Side-chain replacements in an antibody Fv against a BolA/IbaG family protein

The target is a BolA/IbaG family iron-sulfur metabolism protein from Sphingomonadales.

Target sequence: MTVAQEMETLLKGAFAPSKLEIINDSAKHSGHSGDDGSGESHFTIVIESEHFSGVSRLNRQRKINGALGDIPGQRVHALAIKASAPDE

Starting Fv, numbered sequentially along each chain: VH: QVQLVQSGAEVKKPGASVKVSCKASGYTFTDSYINWVRQAPGQGLEWMGWIYAESGGTDYAQKVQGRVTMTADTSTSTAYMDLRSLRSDDTAVYYCARISLGYYIEAMDVWGQGTTVTVSS VL: DIVMTQTPLSLSVTPGQPASISCKSSQSLLLFPGFTLLYWYLQKPGQPPQLLIYELSKRASGVPDRFSGSGSGTDFTLKISRVEAEDVGIYYCMQAVNNTYTFGQGTKVEIK

Structure prediction before any mutation:
């Protein structure tokens, strides 16, 4: 199971998103600080869920990182998060 | 590397104002909050407020509401905290601390070195 | 406003022995199930505060595994399994609910 597949399972379970895209950006950051050469170090998450309605951008990111458990910082060096509610 | 560098120490009289700067480098300043936290001599940490750098939106602690203004200059990646009508109990070390939305730890993880403000007659 | 209360306010520890610091909040720090906005900071003498623990129990980068955070609801604990000389300083808990922040009073840890 890839890191992206693990993240997909966790985010679907936590937020039942209406949109979810996990983009592996690791190739764009090859040779930068934080690149471990695994091909799984940098990701962008695009997610839309009703769970984000009325929630600040900061707390949306906290919810997402919380749902991902140990993956941020342990398996993934950088996550770019684009979180929205359906009414936005 | 991520760094916050603050302006130098200030000595002020009661009733004056002070403006402390906090220059950020090594990360995307606009996608972050700058928090201001102060510490009076021998005392604990007191949160004063934050500014969201991109929008200029702020939230201030009730104790300093009405006396503080926080601003950000995105062209220089610098945040400012302006405290007015100074009193002797405003004597403290003032810290800036970032929360970056581009980092997985959404907490005050990088702090400036602190700026000592002394208010005395 | 959320009040954060630490006990003890001062702690003197024999080197190599464990230490435990309690932090209680006046209301729940749960953002949603399984996710608690409770943080621990250490301020060493003459330094700015440094992040030790974020989101209840996660160690910040470079923090040794002798530090652990735990708790639930309104009752939280920082444990140091084996205190070392570099652990001296003032420990603060902090809450982040509603995107505002409140620190506990601090616990001074000294070596005896």
């Amino acid at each position: 199971m890839t890191v992206a597949q693990e993240m997909e399972t966790l985010l679907k379970g936590a937020f039942a998103p209406s949109k979810l895209e996990i983009i592996n950006d690791s190739a764009k950051h090859s040779g930068h600080s934080g690149d471990d050469g695994s091909g799984e170090s940098h990701f962008t998450i695009v997610i839309e869920s009703e769970h984000f309605s009325g929630v600040s951008r900061l707390n949306r990111q906290r919810k997402i990182n919380g749902a991902l458990g140990d993956i941020p910082g342990q398996r993934v060096h950088a996550l770019a998060i684009k979180a929205s509610a359906p009414d936005e | 590397q991520v760094q916050l560098v603050q302006s130098g120490a200030e000595v002020k009289k009661p009733g004056a104002s002070v403006k402390v700067s906090c220059k950020a480098s090594g990360y995307t300043f606009t996608d972050s909050y700058i928090n201001w936290v102060r510490q009076a001599p021998g005392q604990g940490l007191e949160w004063m407020g934050w500014i969201y750098a991109e929008s200029g939106g702020t939230d201030y602690a009730q104790k300093v509401q009405g006396r503080v203004t926080m601003t950000a200059d995105t062209s220089t990646s610098t945040a400012y905290m302006d405290l007015r009508s100074l009193r002797s109990d405003d004597t403290a070390v003032y810290y800036c601390a970032r929360i970056s939305l581009g980092y997985y730890i959404e907490a005050m993880d990088v702090w400036g070195q602190g700026t000592t403000v002394t208010v005395s007659s | 406003d959320i009040v954060m209360t630490q006990t003890p306010l001062s702690l003197s520890v024999t080197p190599g022995q464990p230490a435990s610091i309690s932090c209680k909040s006046s209301q729940s720090l749960l953002l949603f199930p399984g996710f608690t906005l409770l943080y621990w900071y250490l301020q060493k003498p003459g330094q700015p505060p440094q992040l030790l623990i974020y989101e209840l129990s996660k160690r910040a980068s470079g923090v040794p595994d002798r530090f652990s955070g735990s708790g639930s609801g309104t009752d939280f604990t920082l444990k140091i399994s084996r205190v070392e000389a570099e652990d001296v300083g003032i420990y603060y808990c902090m809450q982040a609910v509603n995107n505002t922040y409140t620190f506990g009073q601090g616990t001074k840890v000294e070596i005896k």

All structures and outcomes described here are computed predictions that no measurement has verified.

Round 1. Problem: Heavy-chain Y104 lies against target P72 and G73, and its backbone hydrogen-bonds to target N65. Is Y104→P expected to increase affinity over the starting baseline? Solution: No; a decrease is expected. The variant cannot be placed reliably on the target. Proline may constrain the loop while removing the side chain's reach.

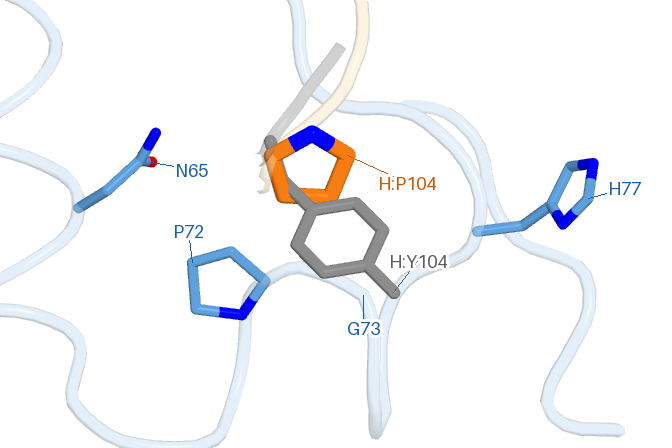
Heavy-chain Y104→P, with the old side chain gray, the new one orange, and target N65, P72, G73 and H77 blue. Throughout, dashed lines are the polar contacts of just the one model drawn; the text goes by what most predictions agree on, which may be fewer bonds.

Round 2. Problem: Light-chain L37 rests on target R62. Do you expect L37→W to hold the target more firmly than the baseline does? Solution: No, far less firmly, by prediction. No dependable arrangement emerges; tryptophan is perhaps too bulky for the space beside the arginine.

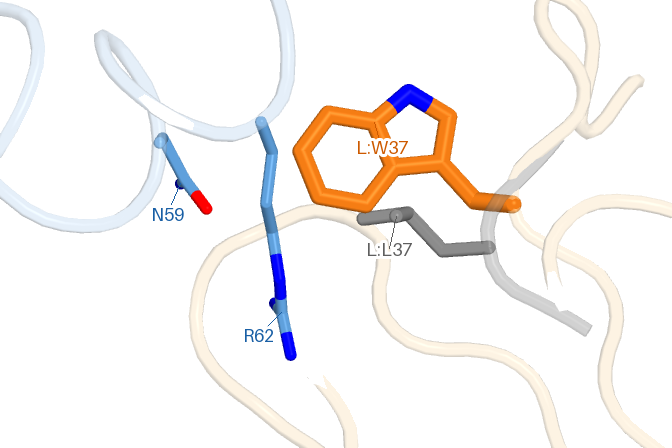
Light-chain L37→W, with target N59 and R62.

Round 3. Problem: Light-chain K58 hydrogen-bonds to the backbone of target G69. With K58→N, would you call the binder stronger or weaker? Solution: Much weaker, as modelled, and its placement is uncertain. Asparagine gives up both length and positive charge, though the one contact hardly explains so large a loss.

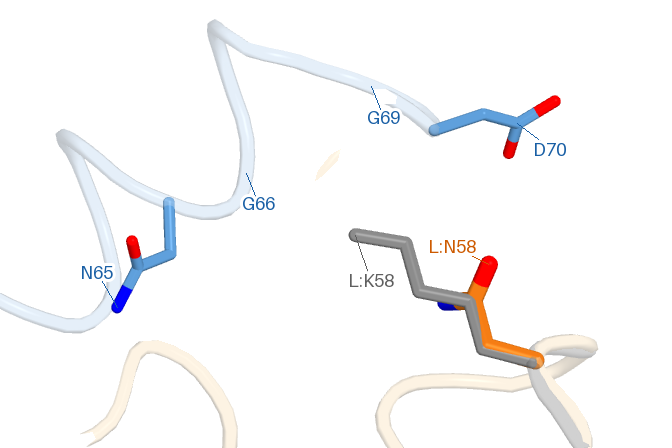
Light-chain K58→N overlaid on the baseline's pose, with target N65, G66, G69 and D70.

Round 4. Problem: Light-chain L31 sits against target N59 and R62. Characterise the binding outcome of L31→H. Solution: Impaired binding is predicted. The new contacts cannot be assigned with confidence, but a polar ring may fit this surface less well than leucine.

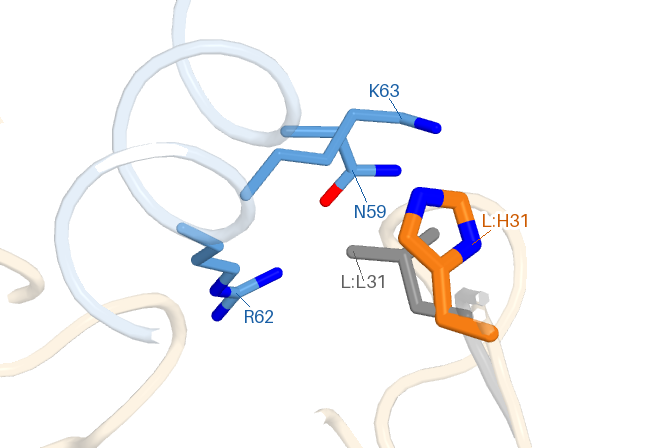
Light-chain L31→H overlaid on the baseline's pose, with target N59, R62 and K63.

Round 5. Problem: Light-chain N99, in CDR-L3, only grazes target L58 and R62. Is N99→D expected to increase affinity? Solution: Yes, an increase is expected, and this becomes the baseline. Aspartate hydrogen-bonds to target S56 and N59, and its charge probably suits nearby R62. Heavy-chain Y52 settles against target R57, while the hydrogen bonds from heavy-chain Y104 and light-chain K58 disappear.

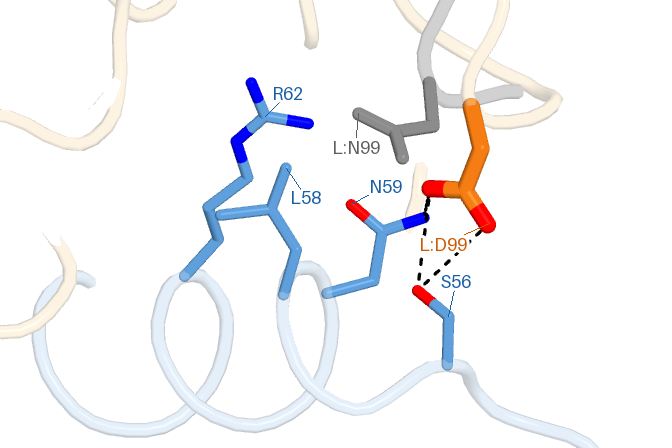
Light-chain N99→D, with target S56, L58, N59 and R62.

Round 6. Problem: Heavy-chain L101, in CDR-H3, contacts target R57, L58 and Q61, and its backbone hydrogen-bonds to Q61. I'm curious whether you think L101→P binds the target more firmly. Solution: No, less firmly, by prediction. Only packing against Q61 survives. Proline lacks an amide hydrogen and restricts the backbone, either of which could cost the bond.

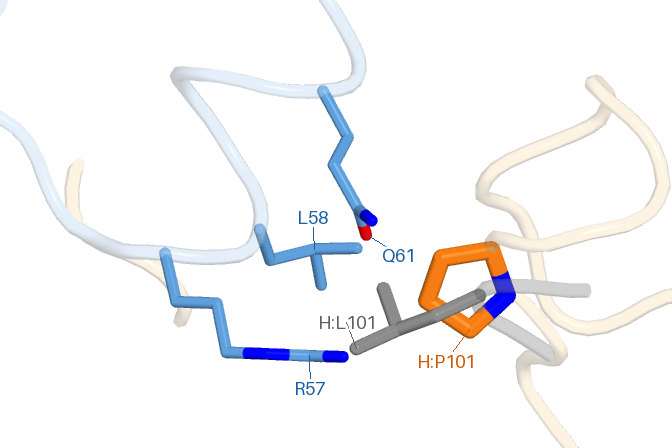
Heavy-chain L101→P, with target R57, L58 and Q61.

Round 7. Problem: Heavy-chain Y104 still covers target P72 and G73. Would Y104→I make a stronger or weaker binder? Solution: Weaker, as computed. Isoleucine merely brushes target N65; its shorter, branched side chain apparently misses the surface that tyrosine covers.

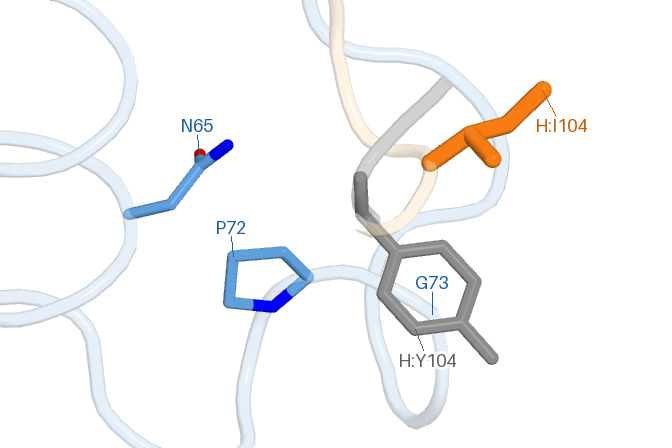
Heavy-chain Y104→I, with target N65, P72 and G73.

Round 8. Problem: Light-chain A96 scarcely reaches target R62. Characterise the outcome of A96→M. Solution: Predicted binding is impaired. Methionine lies against R62 and bonds to it through the backbone, and light-chain L31 and F32 gain contacts too. However, heavy-chain L101 leaves target L58, suggesting that the added bulk disturbs the neighbouring fit.

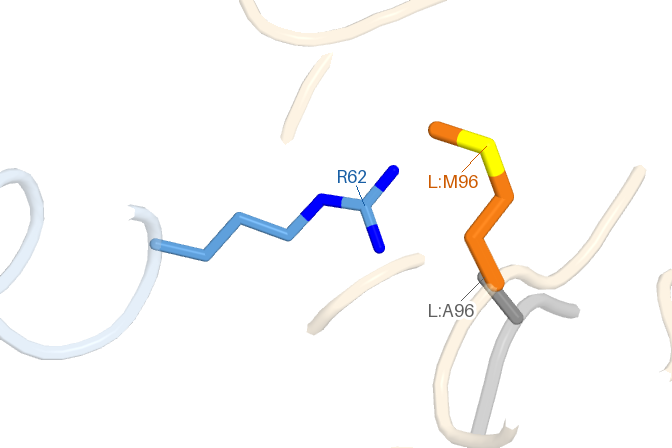
Light-chain A96→M, with target R62.

Round 9. Problem: Light-chain E55 has marginal contact with target R62. Is E55→Q expected to increase affinity? Solution: No; essentially no change is expected, and the baseline stands. Glutamine skims target R62 and G66. Light-chain K58 regains its bond to target G69, while heavy-chain E106 loses packing against target Q61. The removed charge seems to matter little.

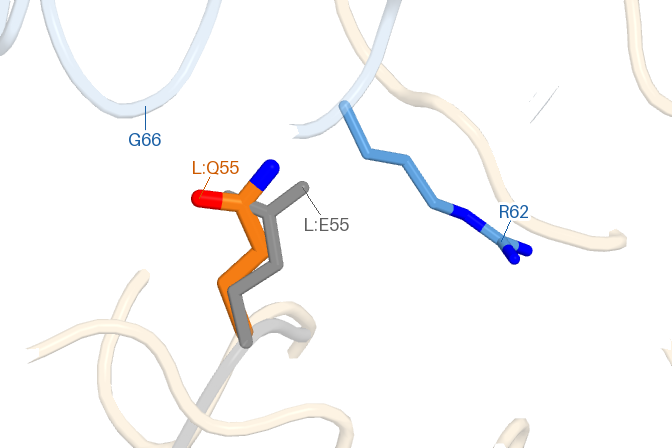
Light-chain E55→Q, with target R62 and G66.

Round 10. Problem: Heavy-chain Y104 leans on target P72 and G73. In your view, does Y104→L leave the target more firmly bound? Solution: No, less firmly, as modelled. Leucine keeps P72 and reaches target H77 and L79, while light-chain D99 meets target L58. These gains apparently fail to replace the fit across both P72 and G73.

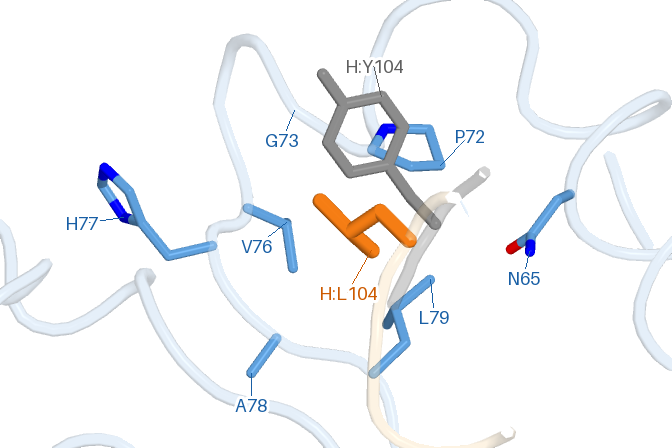
Heavy-chain Y104→L, with target residues including P72, G73, H77 and L79.

Round 11. Problem: Heavy-chain E106 contacts target L58, Q61 and R62, hydrogen-bonding to Q61 and N65 and, through its backbone, to R62. Would you call E106→L stronger or weaker? Solution: Much stronger, by prediction, and it joins the baseline. Leucine gives up the side-chain bonds but keeps the packing and backbone bond. Heavy-chain Y104 regains its bond to target N65, and light-chain L37 its contact with target R62. A nonpolar side chain probably suits L58 and avoids the cost of stripping water from a charge.

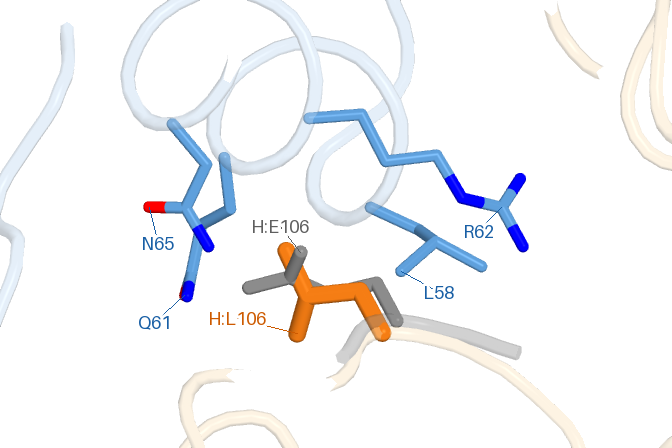
Heavy-chain E106→L, with target L58, Q61, R62 and N65.

Round 12. Problem: Light-chain F35, in CDR-L1, presses on target R62 and G66. Characterise the outcome of F35→V. Solution: Improved binding is predicted, and the replacement is carried forward. Valine hardly touches either residue. Light-chain F32 now meets target F15, while light-chain Y101 loses a hydrogen bond to target R62. The smaller side chain may let the loop settle better.

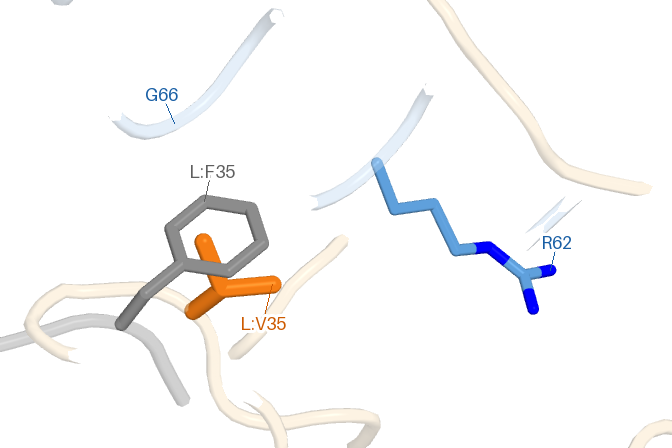
Light-chain F35→V, with target R62 and G66.

Round 13. Problem: Light-chain A96 remains at the fringe of target R62. Is A96→W expected to increase affinity? Solution: No; a decrease is expected. Tryptophan contacts target L58 and R62, heavy-chain W50 reaches that same leucine, and light-chain Y39 hydrogen-bonds to the arginine. As with methionine, crowding may outweigh the added contacts.

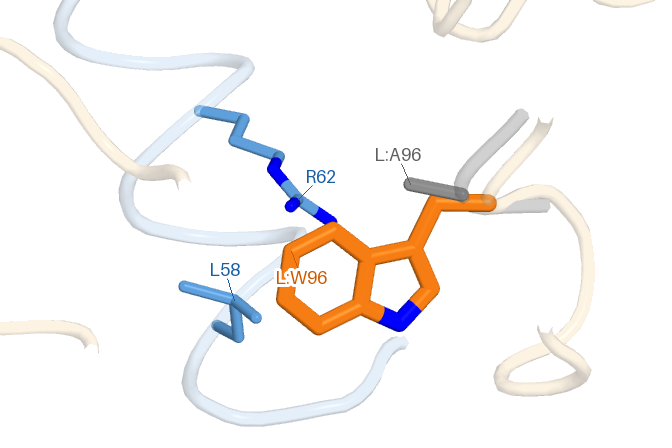
Light-chain A96→W, with target L58 and R62.

Round 14. Problem: Heavy-chain L101 touches target R57, L58 and Q61, with a backbone bond to Q61. Do you think L101→R holds the target more firmly? Solution: No, about as firmly, by prediction, so leucine stays. Arginine keeps all but the L58 contact and adds hydrogen bonds to target Q61 and the I81 backbone; heavy-chain Y33 also bonds to target R57. Repulsion between the two arginines may offset these gains.

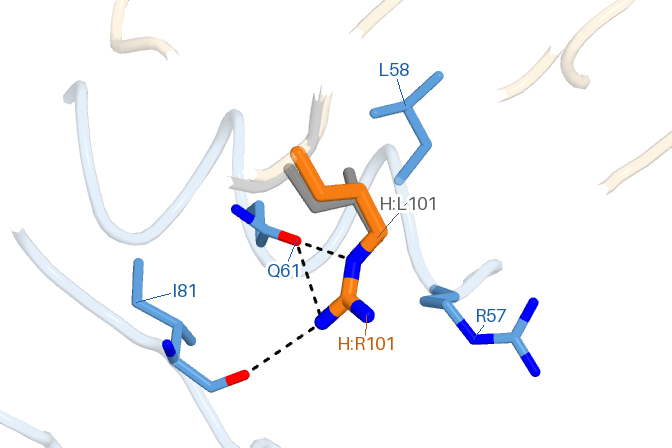
Heavy-chain L101→R, with target R57, L58, Q61 and I81.

Round 15. Problem: Light-chain D99 now hydrogen-bonds to target S56 and forms a salt bridge with target R62. Would D99→Y be stronger or weaker? Solution: Far weaker, as computed, with no trustworthy placement. Bulky, neutral tyrosine cannot form the salt bridge and may crowd the site.

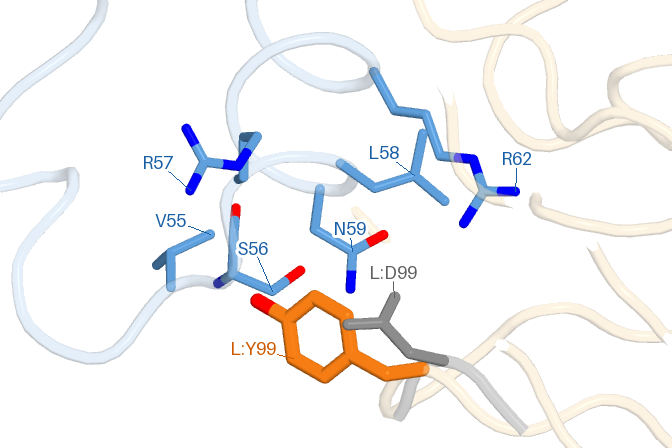
Light-chain D99→Y overlaid on the baseline's pose, with target residues including S56, L58, N59 and R62.

Round 16. Problem: Heavy-chain Y104 spans target P72 and G73, its backbone bonded to target N65. Characterise the outcome of Y104→E. Solution: Predicted binding is about unchanged, and the baseline keeps tyrosine. Glutamate loses the bond but touches both P72 and G73, suggesting that covering this pair matters more than having a ring.

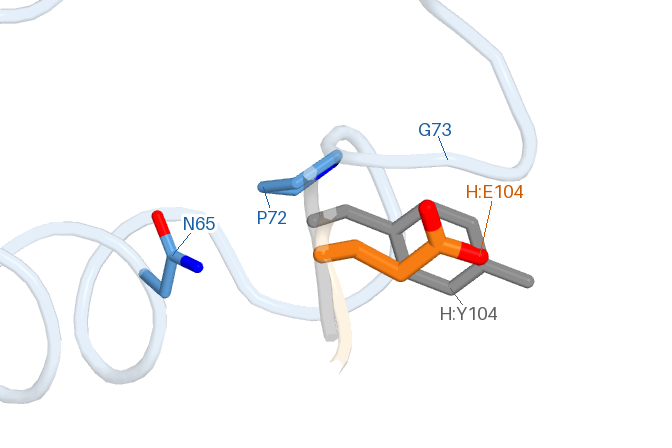
Heavy-chain Y104→E, with target N65, P72 and G73.

Round 17. Problem: Heavy-chain I99 nestles against target L58. Is I99→Y expected to increase affinity? Solution: No; a decrease is expected. Tyrosine keeps that contact and hydrogen-bonds to target R62, and light-chain D99 also meets target L58. Heavy-chain L106 gains target N65 but loses its L58 packing and R62 backbone bond, so the ring probably displaces a valuable neighbour.

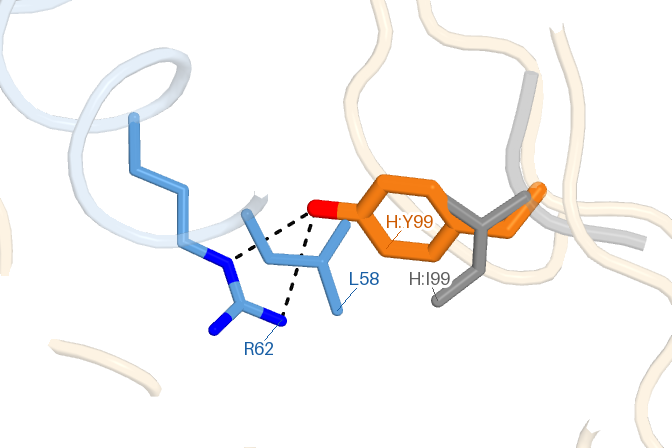
Heavy-chain I99→Y, with target L58 and R62.

Round 18. Problem: Heavy-chain Y104 meets target P72 and G73 with its side chain and target N65 with its backbone. I'd welcome your view: does Y104→G bind more firmly than the baseline? Solution: No, less firmly, as modelled. Glycine retains only the backbone hydrogen bond, which seems insufficient without the packing.

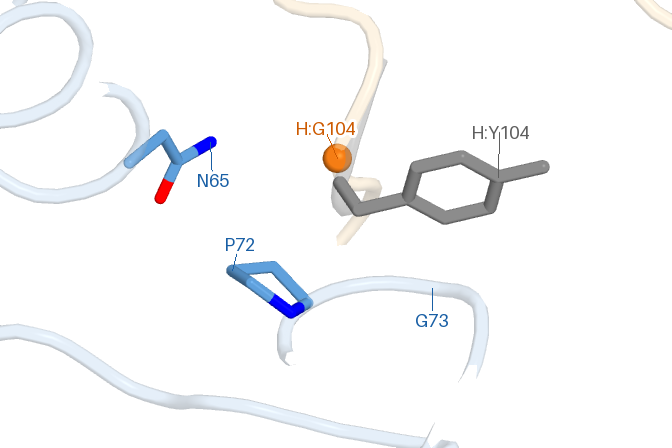
Heavy-chain Y104→G, with target N65, P72 and G73.

The best design combines heavy-chain E106→L with light-chain F35→V/N99→D and is predicted to bind far better than the start.

Its sequence: VH: QVQLVQSGAEVKKPGASVKVSCKASGYTFTDSYINWVRQAPGQGLEWMGWIYAESGGTDYAQKVQGRVTMTADTSTSTAYMDLRSLRSDDTAVYYCARISLGYYILAMDVWGQGTTVTVSS VL: DIVMTQTPLSLSVTPGQPASISCKSSQSLLLFPGVTLLYWYLQKPGQPPQLLIYELSKRASGVPDRFSGSGSGTDFTLKISRVEAEDVGIYYCMQAVNDTYTFGQGTKVEIK

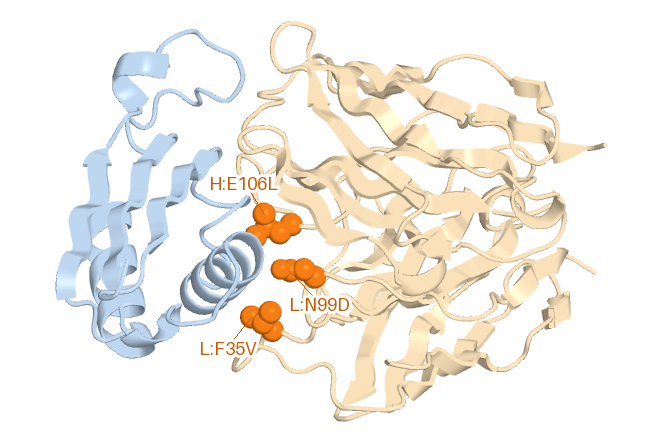
The whole final complex, with the target pale blue, the binder pale orange, and side chains that differ from the start as orange spheres.

What, then, does this target want? The predictions favor nonpolar packing on the target helix bearing R57, L58, Q61 and R62. Heavy-chain I99, L101 and especially L106 supply it, flanked by heavy-chain Y33 and Y52, although arginine is tolerated at 101. Heavy-chain 104 needs a side chain that covers both target P72 and G73, as tyrosine and glutamate do.

On the light chain, the predictions favor aspartate at 99, facing target S56 and R62, along with leucines at 31 and 37, valine over phenylalanine at 35, and lysine over asparagine at 58. Light-chain F32 extends the interface over target F15, K63 and A67. The things to avoid are proline at heavy-chain 101 or 104 and extra bulk near target R62, at light-chain 37, 96 or 99 or heavy-chain 99, even where it adds contacts.